# Mutants of a minibinder against a Fulvivirga STAS/SEC14 protein

The target is a STAS/SEC14 domain-containing protein from Fulvivirga.

Target sequence: MKVFFEEDYAKVSYDSNNSIIIYEWLVPPTETEFKYGCEQMIRALAHFKTGKVVVDTREQGTVANHLLEWMTTDWIAKAVAAGYSHGAIILPTDVFTQLSVDEIMDTVSKKVISRNFDNMEHALDWILKQ

Starting binder sequence: LDLKAMTTEELKAELKKVSGIVATLQMLVDGDPDEGSPEYIRNAGMLFYWSVLRERIINQKKIDAKNQ

Computed backbone of the complex, before any changes:
């Protein structure tokens, strides 16, 4: 496991054996930290030349609607251009259990296949088969 | 709160707690269109206080990492 980026609020690591990026939110970020961390994921995609990312959001907290809008209108196109293809999203268990079946298989863009999980083991099992 | 007396694990736990408080206050301030209201002013003042504490925790963690 190689550490690409580490701050008090986020860590980005690369599993070279499986060619996957592990993105971890460590505490609820400020808006500046959220945007900067999301840009670091793009840089890791380009650097390691993999499209497979596990994103752990269990400590992230609620994301403001304007940041979600920024992700869908700005960030995702850049991430796809950098190679983003598959996302395994780890959610807090209480958030995960509120999802419908359709929401579990979330597709952010027609070029990105995304799926939600409530633990790292299931997220890894899925992403490794993609 | 004496940050110098806290362990690295205690500082991490405090950072999580304070980060959640800051995030909640930021959302309250961002969602209130009336910047002159008593509620907006109170929330903005609290946001400033907790943001300063959050920064002090981050700085203490950096200091402690250099001294290890």
């Amino acid at each position: 496991m190689k550490v690409f980026f580490e701050e008090d609020y986020a860590k980005v690591s690369y599993d070279s054996n499986n060619s996957i990026i592990i993105y971890e939110w460590l505490v609820p970020p400020t808006e500046t930290e959220f945007k900067y961390g999301c840009e670091q994921m793009i840089r890791a995609l380009a650097h390691f030349k993999t499209g497979k990312v596990v994103v752990d959001t269990r400590e992230q907290g609620t994301v403001a609607n304007h940041l979600l809008e920024w992700m869908t209108t700005d960030w995702i196109a850049k991430a796809v251009a950098a190679g983003y293809s598959h996302g395994a999203i780890i959610l807090p268990t209480d958030v995960f259990t509120q999802l419908s079946v359709d929401e579990i298989m979330d597709t952010v863009s027609k070029k990105v296949i995304s799926r939600n999980f409530d633990n790292m083991e299931h997220a890894l099992d899925w992403i490794l088969k993609q | 709160l004496d940050l110098k007396a806290m362990t690295t694990e205690e500082l991490k736990a405090e950072l999580k707690k304070v980060s959640g408080i800051v995030a909640t206050l930021q959302m309250l301030v961002d969602g209130d269109p009336d910047e002159g209201s008593p509620e907006y002013i109170r929330n903005a003042g609290m946001l400033f206080y907790w943001s300063v504490l959050r920064e002090r925790i981050i700085n203490q963690k950096k200091i402690d990492a250099k001294n290890q």

All structures and outcomes here are computed predictions, with no laboratory measurement behind them.

## 1. Met27Ile and Lys66Asp

Met27, in the binder's first helix, rests against target Thr62, while Lys66, in the second helix, has no lasting target contact. Modelled with the target, this mutant is seemingly a stronger binder than the starting design, and both replacements are kept. Ile27 touches target Thr62 and Ala64, while Asp66 stays free. The branched isoleucine may fit this patch better, although neither replacement is tested alone.

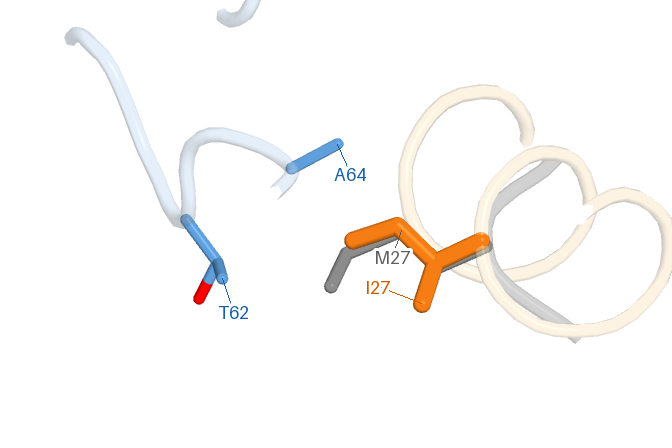
Met27Ile beside target Thr62 and Ala64, with the old side chain gray, the new one orange and target residues blue. In every panel, a dashed line is a polar contact in that particular model; the description keeps to bonds found in a majority of the models.

## 2. Asp30Pro and Lys61Met

Binder Asp30, in the first helix, lies near the like-charged target Glu31. Lys61, in the second, lies against target Asp8 and forms a salt bridge with it. The predicted effect is to weaken binding greatly, so the mutant is dropped. It cannot be placed reliably on the target, leaving its contacts unknown. Proline may distort the helix, and methionine cannot form the salt bridge.

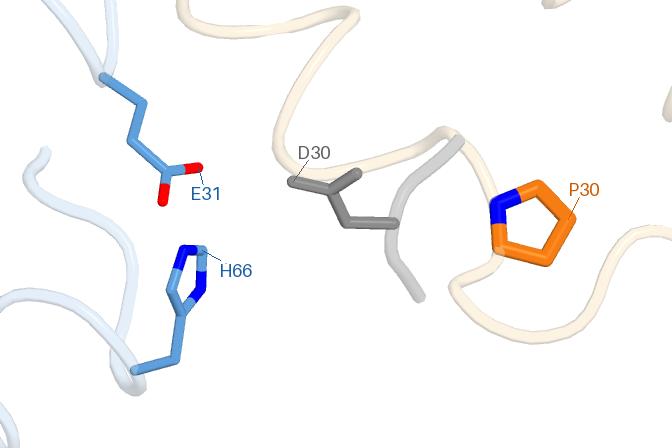
Asp30Pro overlaid on the earlier pose, with target Glu31 and His66.

## 3. Asp32Asn and Ile58Met

Binder Asp32 sits in a loop without a stable target partner, and Ile58, in the second helix, grazes target Asp8 and Glu33. Relative to the best design so far, the pair is predicted to benefit binding, and both replacements carry forward. Met58 settles against target Asp8, while Asn32 gains no partner. Methionine's longer reach may help, but so may the loss of a negative charge.

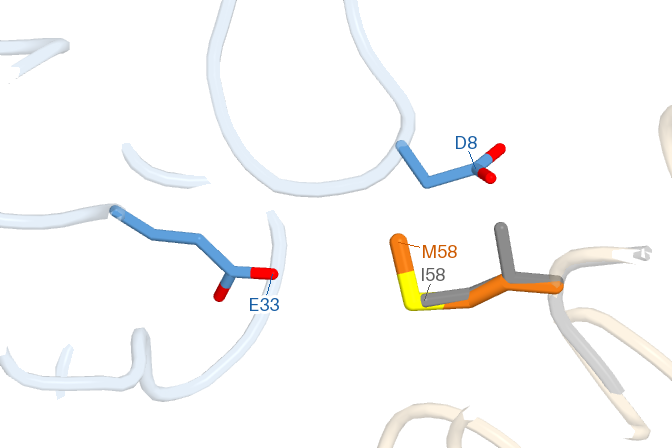
Ile58Met with target Asp8 and Glu33.

## 4. Ser19Glu and Lys61Tyr

Binder Ser19, in the first helix, nestles against target Val27 and Pro28, and Lys61 pairs with target Asp8. The modelled mutant appears to be a much weaker binder and is set aside. No dependable complex emerges. Glutamate may be too large and charged for that nonpolar spot, and tyrosine lacks lysine's positive charge.

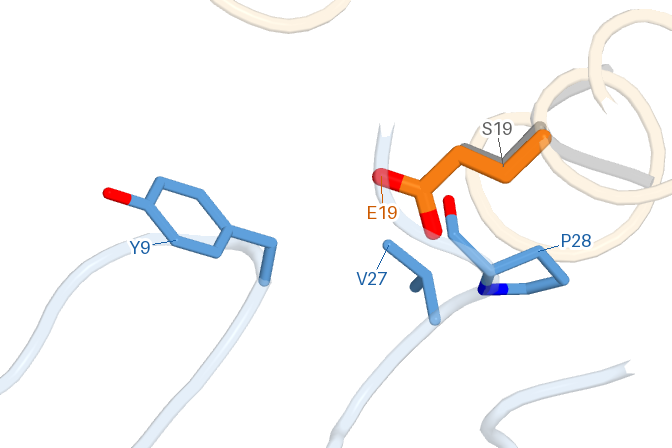
Ser19Glu overlaid on the earlier pose, with target Tyr9, Val27 and Pro28.

## 5. Lys16Glu and Met58Ile

Binder Lys16, in the first helix, brushes target Leu26, Val27, Pro28 and Glu59, while Met58 contacts target Asp8. These replacements are expected to weaken binding sharply, and neither is kept. The binder's placement is uncertain. Glu16 may repel target Glu59, and restoring isoleucine may loosen the packing at position 58.

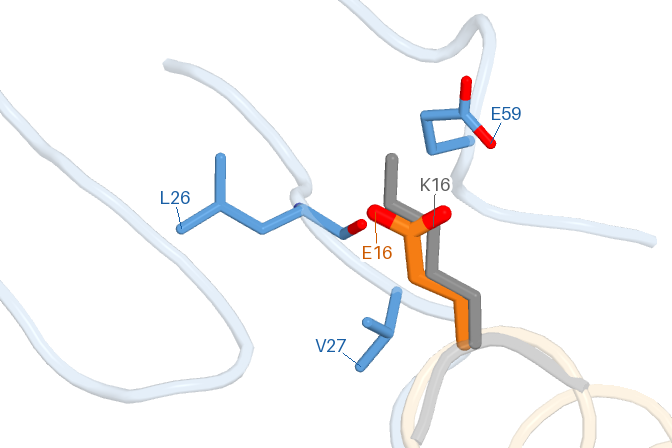
Lys16Glu overlaid on the earlier pose, with target Leu26, Val27 and Glu59.

## 6. Lys16Val and Arg42Glu

Binder Lys16 lightly touches target Glu59 and the Leu26 to Pro28 loop, whereas Arg42, in the second helix, has no persistent target contact. The pair is predicted to be highly detrimental to binding and is discarded. With no reliable complex, the cause is uncertain: valine removes a positive charge near target Glu59, and Glu42 makes the binder more negative against an acidic site.

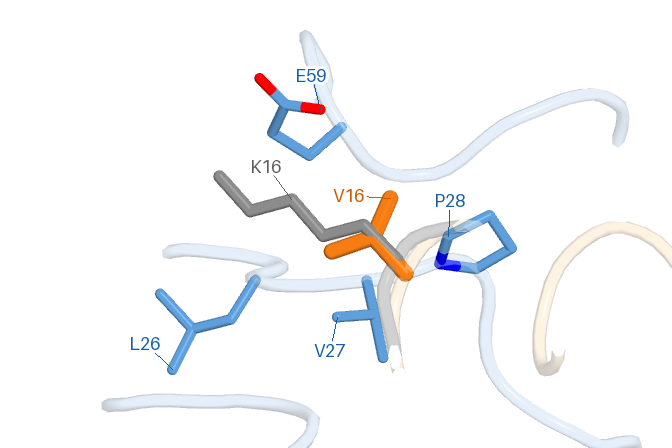
Lys16Val overlaid on the earlier pose, with target Leu26, Val27, Pro28 and Glu59.

## 7. Met58Ile and Lys61Leu

Binder Met58 and Lys61 both lean on target Asp8. In the model, this mutant seems a far weaker binder, so both residues stay as they were. It finds no clear position on the target. Leucine suits a helix but offers a carboxylate no charge partner, which may compound the loss of methionine's reach.

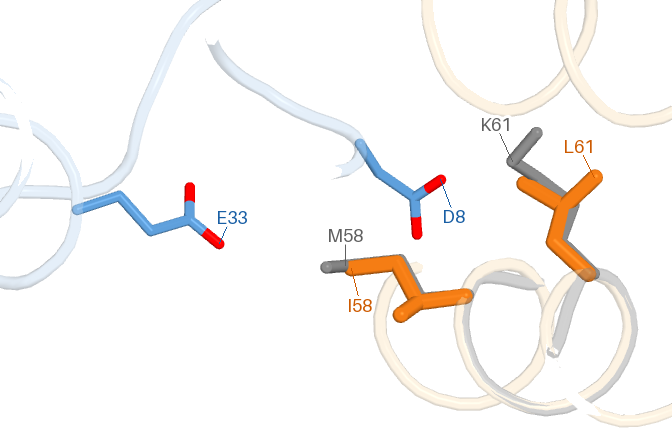
Lys61Leu and Met58Ile overlaid on the earlier pose, with target Asp8 and Glu33.

## 8. Ile27Ala and Glu55Lys

Binder Ile27 sits against target Thr62, and Glu55, in the second helix, has no regular target partner. The computed effect is to weaken binding greatly, and the mutant is dropped. Neither Ala27 nor Lys55 holds a target contact. Alanine is probably too short to reach target Thr62, though the charge reversal could also contribute.

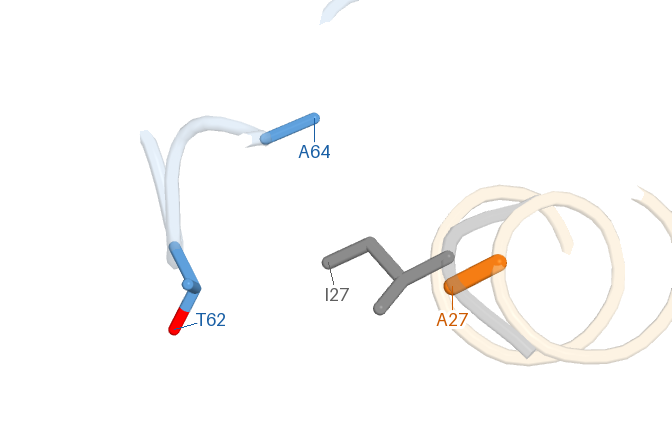
Ile27Ala with target Thr62 and Ala64.

## 9. Lys16Val and Lys61Leu

Binder Lys16 skims target Glu59 and the Leu26 to Pro28 loop, and Lys61 bridges to target Asp8. Compared with the best design so far, the pair is expected to harm binding severely and is not retained. The bound arrangement is unresolved, plausibly because two acidic target residues lose their positive neighbours at once.

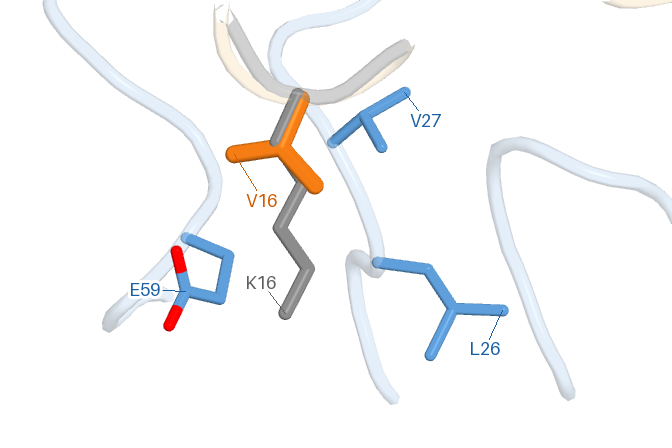
Lys16Val overlaid on the earlier pose, with target Leu26, Val27 and Glu59.

## 10. Leu15Tyr and Arg54Asn

Binder Leu15, in the first helix, contacts target Asp8 and Val27. Arg54, in the second, forms a hydrogen bond to the backbone of target Pro28 and a salt bridge with target Glu33. As modelled, the mutant is seemingly a much weaker binder and is set aside. Its contacts cannot be assigned. Asparagine is uncharged and probably too short to stand in for arginine, while tyrosine may crowd leucine's space.

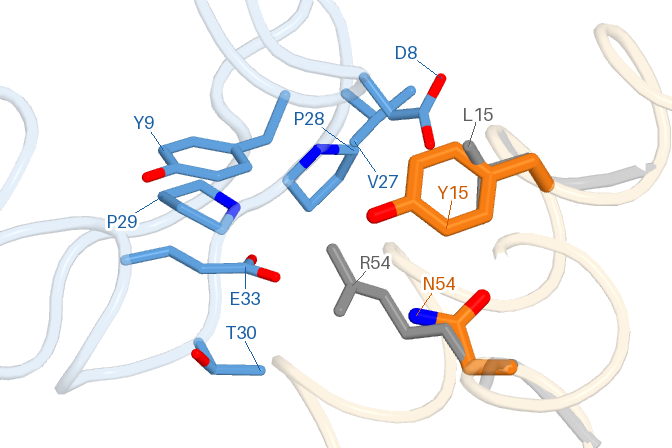
Arg54Asn and Leu15Tyr overlaid on the earlier pose, with target residues including Asp8, Val27, Pro28 and Glu33.

## 11. Ile27Ala and Lys61Leu

Binder Ile27 meets target Thr62, and Lys61 pairs with target Asp8. Replacing both is predicted to weaken binding substantially, so neither replacement is kept. No trustworthy placement results, perhaps because packing and a salt bridge are lost in separate parts of the interface.

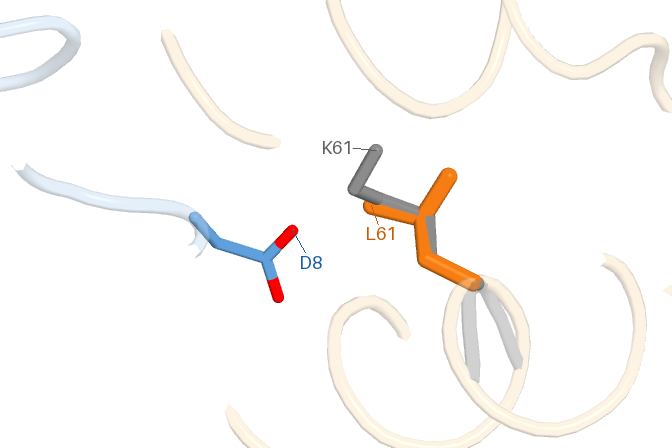
Lys61Leu overlaid on the earlier pose, with target Asp8.

## 12. Asp30Thr and Met58Asp

Binder Asp30 is close to target Glu31, and Met58 rests on target Asp8. The pair is computed to be very detrimental to binding and is discarded. The complex is poorly defined. Threonine should relieve one repulsion, but Asp58 probably creates another at target Asp8 while giving up methionine's packing.

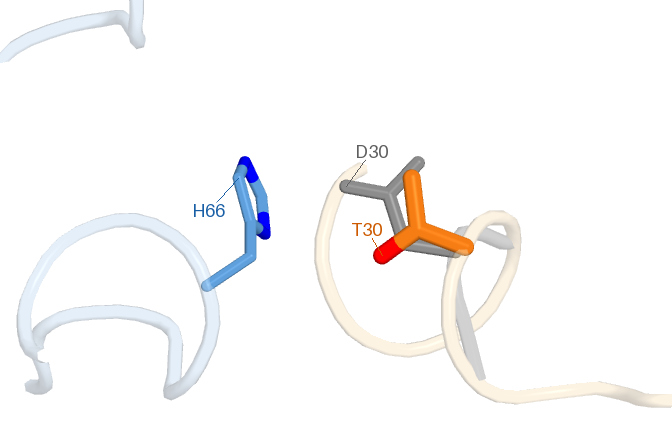
Asp30Thr overlaid on the earlier pose, with target His66.

## 13. Leu15Ile and Ser19Asp

Binder Leu15 touches target Asp8 and Val27, and Ser19, a helical turn away, touches target Val27 and Pro28. The modelled mutant looks like a far weaker binder and is dropped. It has no convincing bound position. Isoleucine branches closer to the backbone and may spoil the fit, while burying aspartate against nonpolar residues would be costly.

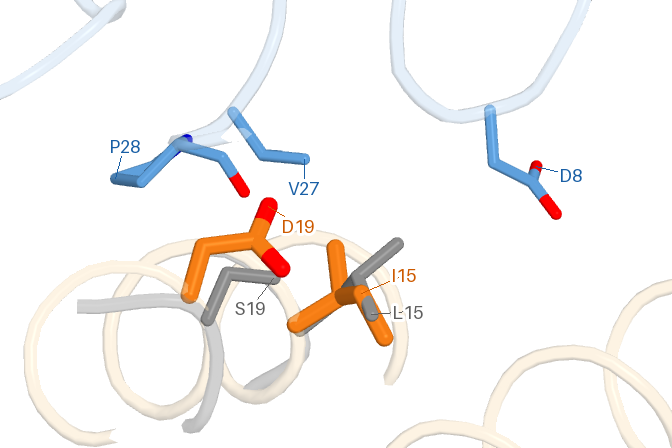
Leu15Ile and Ser19Asp overlaid on the earlier pose, with target Asp8, Val27 and Pro28.

## 14. Trp50His and Asp64Asn

Trp50 and Asp64 lie in the binder's second helix, neither in sustained contact with the target. The predicted effect is to strengthen binding, and both replacements join the best design so far. His50 and Asn64 make no lasting contacts either, so the contacts do not explain the gain.

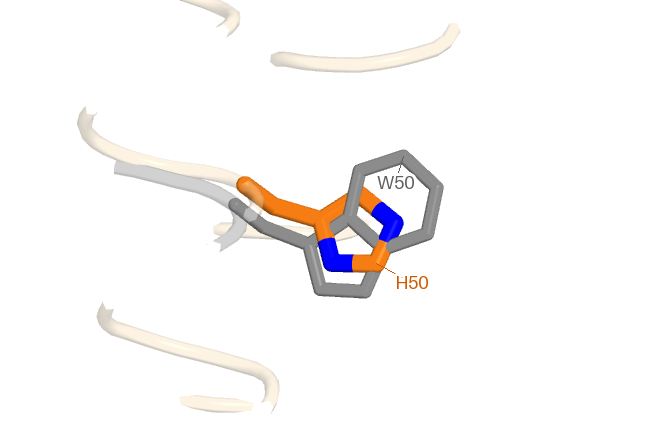
Trp50His, with no target residue near enough to be drawn.

## 15. Arg54Lys and Met58Leu

Binder Arg54 engages the target's Pro28 backbone and Glu33, while Met58 lies against target Asp8. Relative to the best design so far, the pair is predicted to damage binding heavily and is not adopted. Its placement is unreliable. Lysine keeps the charge but may be unable to serve both partners as arginine's guanidinium group does, and leucine has less reach than methionine.

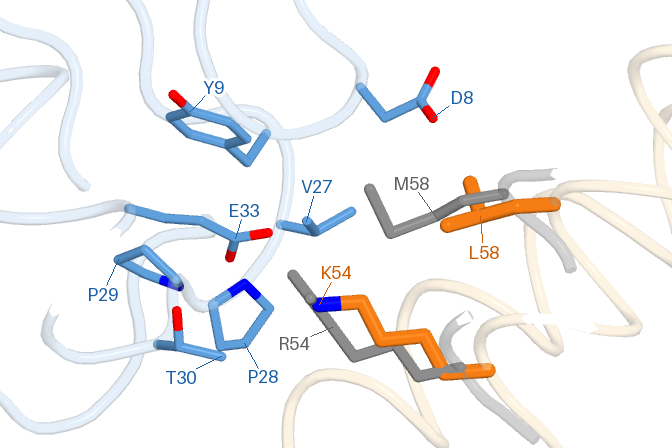
Arg54Lys and Met58Leu, with target residues including Asp8, Pro28 and Glu33.

## 16. Leu15Asp and Ser19Gly

Binder Leu15 and Ser19 share target Val27 and also touch target Asp8 and Pro28, respectively. Modelled with the target, this mutant seems a much weaker binder and is set aside. No clear complex is predicted. Asp15 may repel target Asp8, while glycine removes side-chain packing and may loosen the helix.

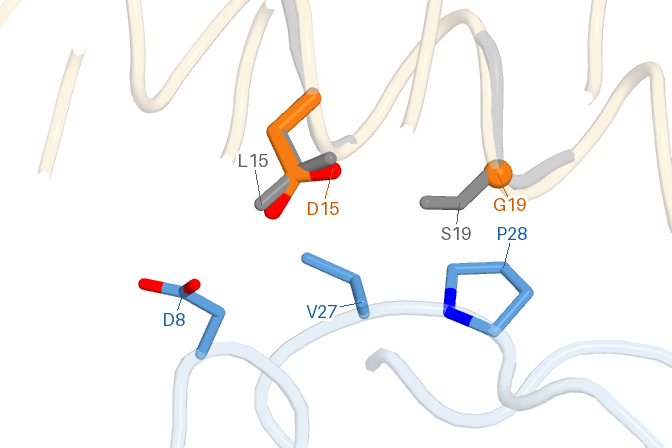
Leu15Asp and Ser19Gly overlaid on the earlier pose, with target Asp8, Val27 and Pro28.

## The final design

The best design overall is mutant 14, which carries Met27Ile, Asp32Asn, Trp50His, Ile58Met, Asp64Asn and Lys66Asp. It is predicted to bind far better than the starting design, and its interface is modelled with confidence.

Final binder sequence: LDLKAMTTEELKAELKKVSGIVATLQILVDGNPDEGSPEYIRNAGMLFYHSVLRERIMNQKKINADNQ

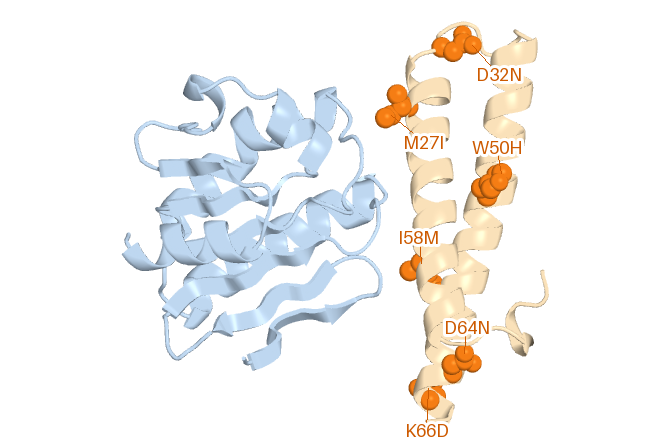
The final complex, with the target pale blue, the binder pale orange and side chains that differ from the start as orange spheres.

## What this target wants from a binder

Because every mutant carries two replacements, the preferences of single positions are inferred.

On the binder's first helix, the predictions favor leucine at 15 against target Asp8 and Val27, and a small, uncharged serine at 19 against target Val27 and Pro28. They also favor lysine at 16, which forms a salt bridge with target Glu59 in the final model, and a nonpolar side chain at 27 large enough to reach target Thr62, such as isoleucine.

On the second helix, they favor arginine at 54 for the target's Pro28 backbone and Glu33, with methionine at 58 and lysine at 61 converging on target Asp8.

The predictions argue against removing the positive charges at binder positions 16, 54 and 61, placing acidic residues at 15, 16, 19 or 58, and trimming 27 to alanine. Even conservative replacements at 15, 54 and 58 warrant caution, since side-chain shape appears to matter alongside charge.